# Stepwise mutation of a minibinder against Cardiotrophin-2

The target was Cardiotrophin-2 from Pipidae, possibly a single domain of the protein.

Target sequence: MEVLRAIVEASPDILSMQQEQETLAAKEQKEQVLNLVTSIQKQSDALVKEYLSHQGAPFSSNGFSYPLHQLKDLPWLDINLLPSSPWKSLVFSLSAYSTLIGWFESTLKWQRKLNSRAQKLIDHLEASYQHVRALSSSLSSLLQEPIPTSQAMPEIKEVFTQKVTGYGVCQCFCDWMAQTKRDMENLVAETSV

Starting minibinder sequence: MLTEAEREFRERVARARARDGKLTYDRLYALAEEVAEEMGLDEEETDALELLFWEDRQEERAQ

Predicted complex (target, then binder):
Amino acid sequence: MEVLRAIVEASPDILSMQQEQETLAAKEQKEQVLNLVTSIQKQSDALVKEYLSHQGAPFSSNGFSYPLHQLKDLPWLDINLLPSSPWKSLVFSLSAYSTLIGWFESTLKWQRKLNSRAQKLIDHLEASYQHVRALSSSLSSLLQEPIPTSQAMPEIKEVFTQKVTGYGVCQCFCDWMAQTKRDMENLVAETSV
Amino acid sequence: MLTEAEREFRERVARARARDGKLTYDRLYALAEEVAEEMGLDEEETDALELLFWEDRQEERAQ
């Protein structure tokens, strides 16, 4: 043991190689997360339009508009509340993703009943749900932060409110994917030389 | 069929307002769906009825 310790201590090249290997692994992990969120973000815009097209009037009508930010229980992105560093911004996003996961579960439950024959929409919602879970898990591992607990989702029985809440979930998902992609791009740039 | 459905919807809305006051979007939507189902409206007719309540709501807010 003492001979091995002395060799390591006396051999800066061995220590430098270990540091280089750890730095490369950390860079690869960040790039993998960036690739994941980039792929998810590309799919997210199509989800909102697809969702609305299946809900019937008035949601499917050309020019439909709703003040979604009045849905106060959704974890809306607010740029003014984000920490300035990409690392801290990503940590902040974990709580938003925990809440969003719960709302995706409710939205899937509602849509499977309301639009049971809209297989493409339901598959896309399920994929988005699994993507947020995978991203949240990957971010938790990268940041070494636990995934926050979220409150139980309130029960919503009214069909109109279920439909508009799902619209808000899809939009909130889009907003957060774009923001996490920006934060990951900045984090990867900070690591690259 | 749609003209009769529009009359029935407006009558139910009027009765509900008389009883309960201002109606939420949820209540209006539910009334439109009830009328559409009871009168056997197809998808296009149902969309027209549900769009009617939305347009009326927007016109009311503009006043």

No experimental data were used; all structures and binding outcomes are computational predictions.

## Step 1: T24S and L51M

With T24S in a loop and L51M in helix 3, the binder was predicted to bind more tightly than the starting design, and it became the incumbent. Binder L51 had only grazed target A57, P58 and S61, whereas M51 packed against all three. The longer, unbranched methionine may have reached this surface more easily. Neither residue at binder position 24 made a persistent target contact, so L51M was the likelier contributor, although it was not tested alone.

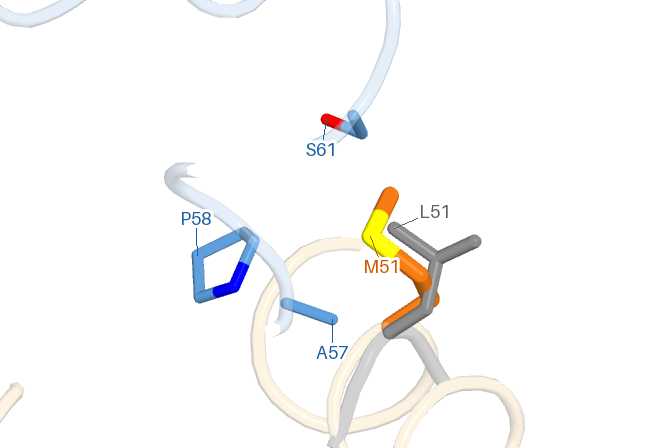
Binder mutation L51M beside target A57, P58 and S61, with the old side chain in gray, the new one in orange and target residues in blue. In every panel, a dashed line is a polar contact in that particular model; some don't hold up in repeat predictions, and the text doesn't count them.

## Step 2: M1S and E50L

M1S at the binder's N terminus and E50L in helix 3 together gave tighter predicted binding, and both were kept. Binder position 1 had no lasting contact with the target before or after. Binder L50, like E50 before it, lay against target A57. Leucine plausibly suited the alanine methyl group better than glutamate, whose charge is costly to shield from water, but an effect of M1S could not be excluded.

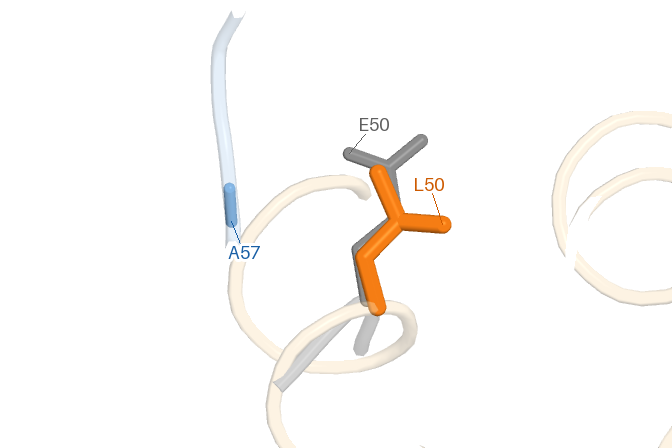
Binder mutation E50L beside target A57.

## Step 3: Y25R and Y29Q

A variant with Y25R and Y29Q, both in binder helix 2, was predicted to bind much more weakly than the incumbent and was discarded. Binder Y25 had rested against target Y66 and F160, while binder Y29 had packed against target V159 and F160 and hydrogen-bonded to target K163. The variant could not be placed reliably on the target, leaving its contacts unknown. Exchanging two aromatic rings for flexible, polar side chains probably deprived this hydrophobic patch of its partners.

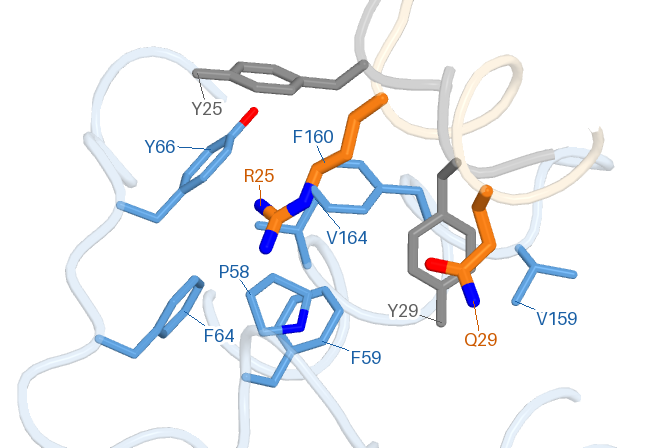
Binder mutations Y25R and Y29Q, superimposed on the incumbent's pose, with target residues including Y66, V159 and F160.

## Step 4: L50I and W54M

Predicted binding weakened when L50I and W54M were introduced into binder helix 3, so the incumbent stood. Binder I50 retained the contact with target A57. Binder W54 had spanned target P58, F64, Y66 and F160, but M54 reached only P58. The loss of packing between the broad indole ring and the target's aromatic side chains was the more evident explanation, though the β-branched isoleucine may also have carried a cost in the helix.

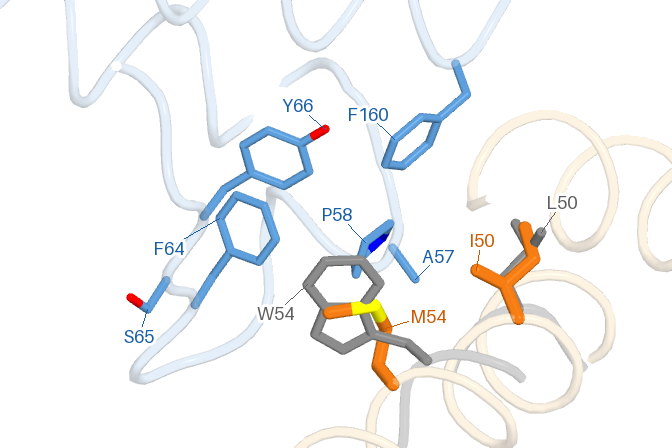
Binder mutations L50I and W54M with target A57, P58, F64, S65, Y66 and F160.

## Step 5: D26Y and Y29E

The pair D26Y and Y29E, in binder helix 2, led to far weaker predicted binding and was not retained. In the incumbent, D26 lay against target E158 and hydrogen-bonded to both the backbone and the side chain of target T161. No dependable binding geometry emerged for the variant. A bulky tyrosine was unlikely to reproduce the aspartate's hydrogen bonds, and glutamate at binder position 29 would have brought a charge next to target V159 and F160. Either mutation might have been responsible.

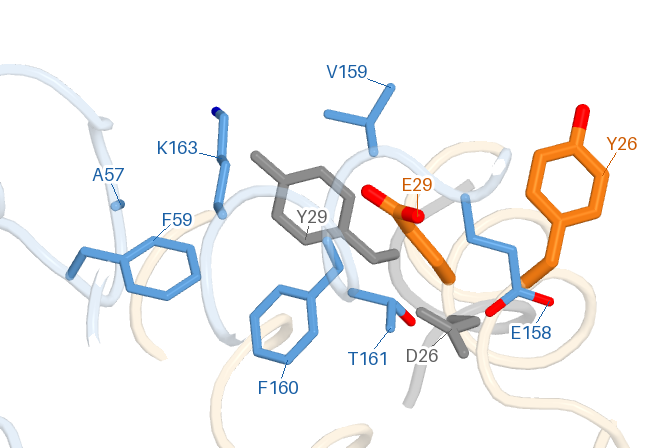
Binder mutations D26Y and Y29E with target residues including E158, V159, F160, T161 and K163.

## Step 6: Y29V

Carrying Y29V alone, the binder was predicted to bind much more weakly, and the incumbent was unchanged. The variant's position on the target was uncertain. Valine is hydrophobic but short, so it presumably could not cover target V159 and F160 as the tyrosine ring had, and it offered no hydrogen-bonding group to target K163. A single substitution at this helix 2 position was enough to disrupt the modelled complex.

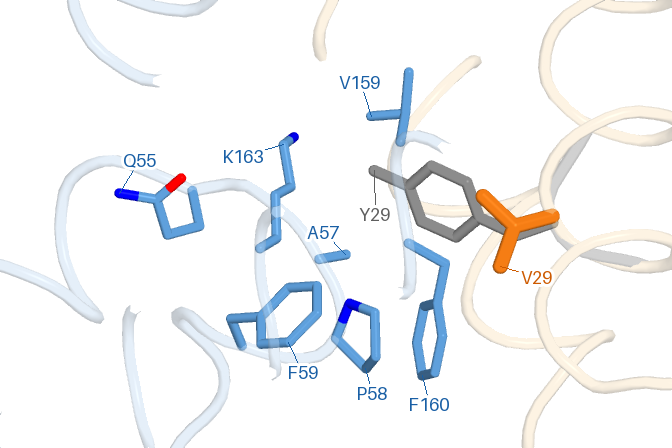
Binder mutation Y29V, overlaid on the incumbent's pose, with target residues including V159, F160 and K163.

## Step 7: Y29F

The conservative mutation Y29F yielded a binder predicted to bind more weakly than the incumbent, and tyrosine was kept. Binder F29 still packed against target V159 and F160, but the hydrogen bond to target K163 was gone. Because phenylalanine lacks only the hydroxyl, this step isolated that group's contribution. The penalty was smaller than with valine, suggesting that the ring held the interface together and the hydroxyl strengthened it.

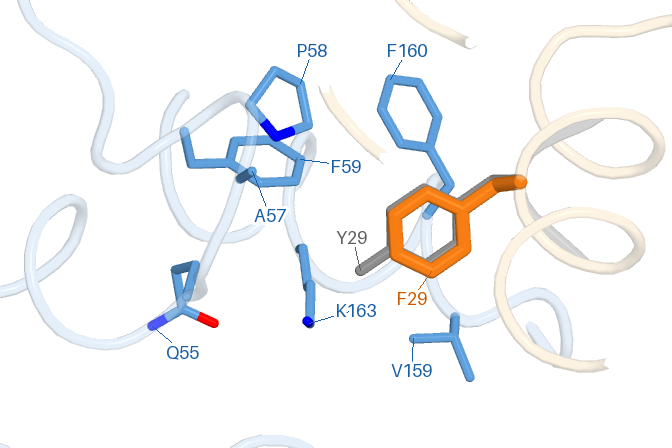
Binder mutation Y29F with target residues including V159, F160 and K163.

## Step 8: Y29H

Y29H weakened predicted binding greatly and was rejected. The complex could not be modelled with confidence. Histidine is aromatic and can form hydrogen bonds, but its ring is smaller and more polar than that of tyrosine. It probably matched target V159 and F160 poorly and fell short of target K163, implying that aromatic character alone was insufficient at binder position 29.

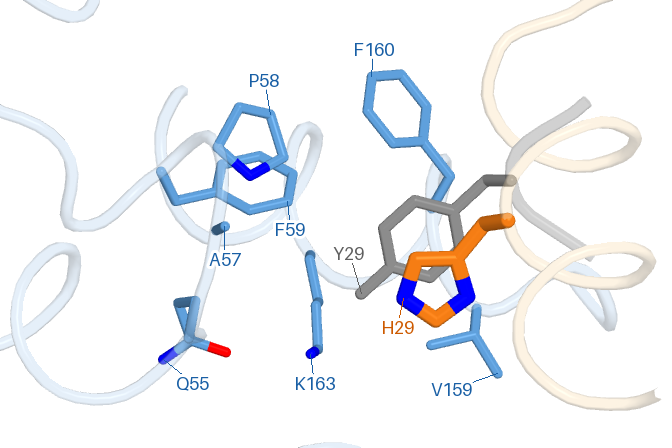
Binder mutation Y29H, placed on the incumbent's pose, with target residues including P58, V159, F160 and K163.

## Step 9: E33V and D47F

Combining E33V in helix 2 with D47F in helix 3 produced a binder predicted to bind far more weakly, and neither mutation was carried forward. Binder E33 had made only marginal contact with target V159, whereas binder D47 had sat against target A57 and hydrogen-bonded to its backbone. The variant had no trustworthy pose. A phenylalanine side chain cannot make that hydrogen bond and may have crowded the target loop, although the share due to E33V remained unknown.

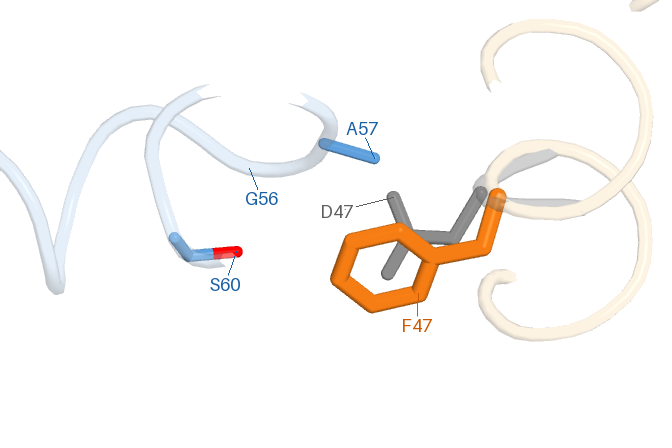
Binder mutation D47F, superimposed on the incumbent's pose, with target G56, A57 and S60.

## Step 10: L28G and D47E

The binder bearing L28G in helix 2 and D47E in helix 3 was predicted to bind more tightly and replaced the incumbent. Binder E47 preserved the packing and backbone hydrogen bond with target A57 and also reached target G56. The extra methylene may have let the side chain lie along more of the loop while retaining its carboxylate. Binder position 28 formed no stable target contact as either residue. Glycine usually destabilizes helices, and this step did not reveal whether L28G helped or was merely tolerated.

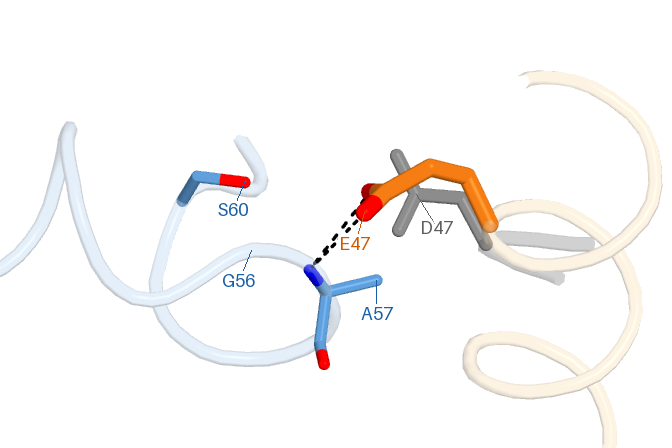
Binder mutation D47E with target G56, A57 and S60.

## Step 11: Y29I

On the new incumbent, Y29I caused a large loss in predicted binding and was dropped. Binder Y29 had maintained its contacts with target V159, F160 and K163, whereas the isoleucine variant could not be positioned reliably. Like valine, isoleucine is β-branched and has neither a flat ring nor a hydroxyl. Its additional hydrophobic bulk apparently made up for neither.

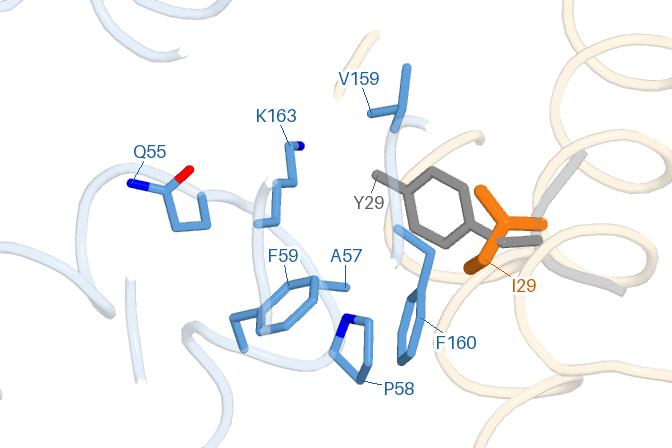
Binder mutation Y29I, overlaid on the incumbent's pose, with target residues including V159, F160 and K163.

## Step 12: Y29K

The Y29K variant was predicted to bind much more weakly, leaving the incumbent in place. No well-defined binding mode was obtained. Lysine is long, but it lacks the flat face that binder Y29 presented to target V159 and F160, and its positive charge would have approached target K163. Repulsion may have contributed, though the similar outcomes with uncharged valine and isoleucine pointed to loss of the ring as a sufficient cause.

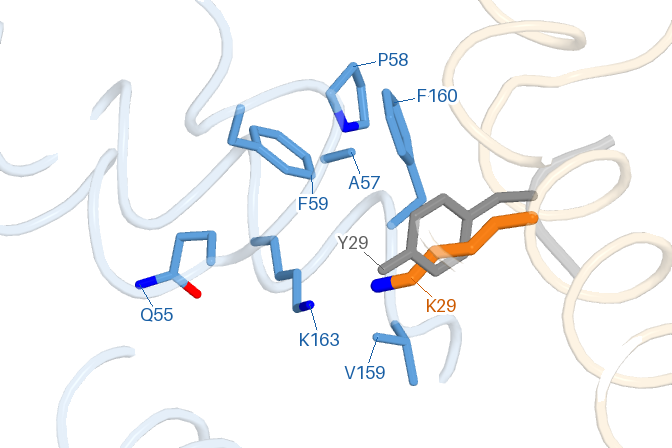
Binder mutation Y29K, placed on the incumbent's pose, with target residues including V159, F160 and K163.

## Step 13: D26N, L50V, F53V and R61Q

D26N in binder helix 2 was combined with L50V, F53V and R61Q in helix 3. Predicted binding was far weaker, and the set was discarded. In the incumbent, L50 contacted target A57, F53 rested on target P58 and F160, and R61 brushed target P67. Binder D26 hydrogen-bonded to target T161 but lay near the like charge of target E158.

Asparagine would have relieved that repulsion, yet any benefit was outweighed, and the variant's placement was unreliable. The two valines may have left gaps in the hydrophobic packing, or the amide may have been a poorer partner for target T161. These effects could not be separated.

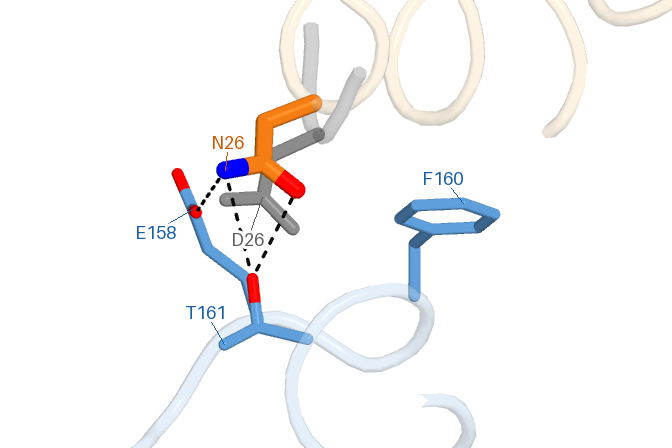
Binder mutation D26N with target E158, F160 and T161.

## Step 14: R27K, L41A, D42S and R61L

With R27K in helix 2, L41A and D42S in the following loop, and R61L in helix 3, the binder was predicted to bind more tightly, and all four mutations entered the incumbent. None of the new side chains engaged the target consistently. Of the old ones, only binder R61 had done so at all, glancing off target P67. Binder F53 also lost its contact with target P58. The contacts therefore did not explain the gain.

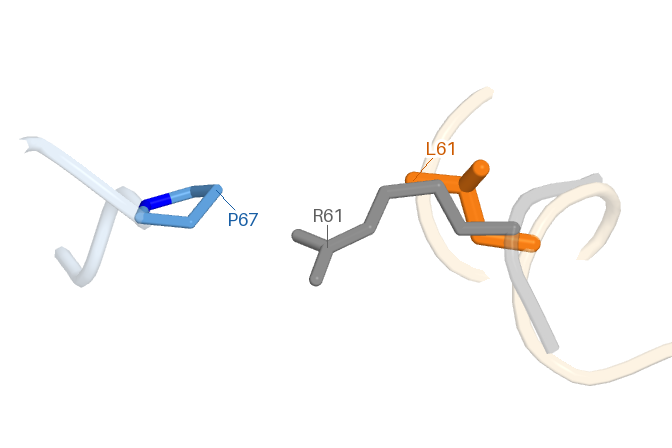
Binder mutation R61L near target P67.

## Step 15: R57K

Tighter binding was predicted for R57K, in binder helix 3, and the mutation was adopted. Neither arginine nor lysine at this position held a sustained contact with the target, but binder Y29 gained packing against target P58. The benefit may thus have been indirect, arising from a small adjustment in how the binder sat.

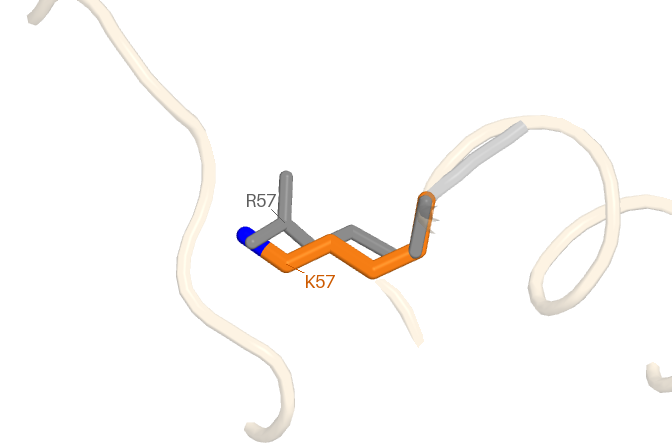
Binder mutation R57K, with no target residue close enough to be drawn.

## The resulting design

The incumbent after step 15 was the best design overall, carrying M1S, T24S, R27K, L28G, L41A, D42S, D47E, E50L, L51M, R57K and R61L. It was predicted to bind much more tightly than the starting design, and its interface was modelled with confidence.

Final minibinder sequence: SLTEAEREFRERVARARARDGKLSYDKGYALAEEVAEEMGASEEETEALLMLFWEDKQEELAQ

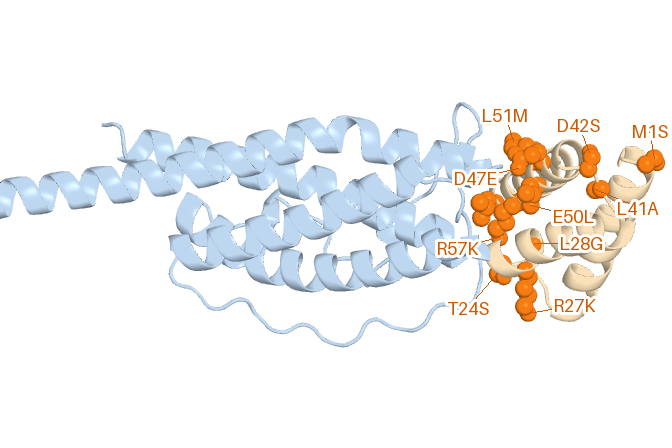
The whole final complex, with the target in pale blue, the binder in pale orange and side chains that differ from the starting design as orange spheres.

## What the predictions favored against this target

The predictions favored aromatic side chains around target F160, supplied by binder Y25, Y29, F53 and W54. The evidence was strongest for tyrosine at binder position 29, which packed against target P58, V159 and F160 and hydrogen-bonded to target K163. Binder Y25 also reached target Y66, and binder W54 covered target P58 and F64. Binder Y25, F53 and W54 were replaced only alongside other mutations, so their individual importance was inferred.

Around this core, the favored designs had carboxylates as hydrogen-bond partners: binder D26 for target T161, despite the nearby target E158, and binder E47 for the backbone of target A57. They also had nonpolar side chains, with binder L50 against target A57 and binder M51 across target A57, P58 and S61. These preferences likewise came from combined mutations.

The predictions argued against every tested replacement of binder Y29, with phenylalanine the least damaging. More tentatively, they disfavored removing the binder's other interface rings, placing bulky aromatics at its positions 26 or 47, and using β-branched residues at its position 50.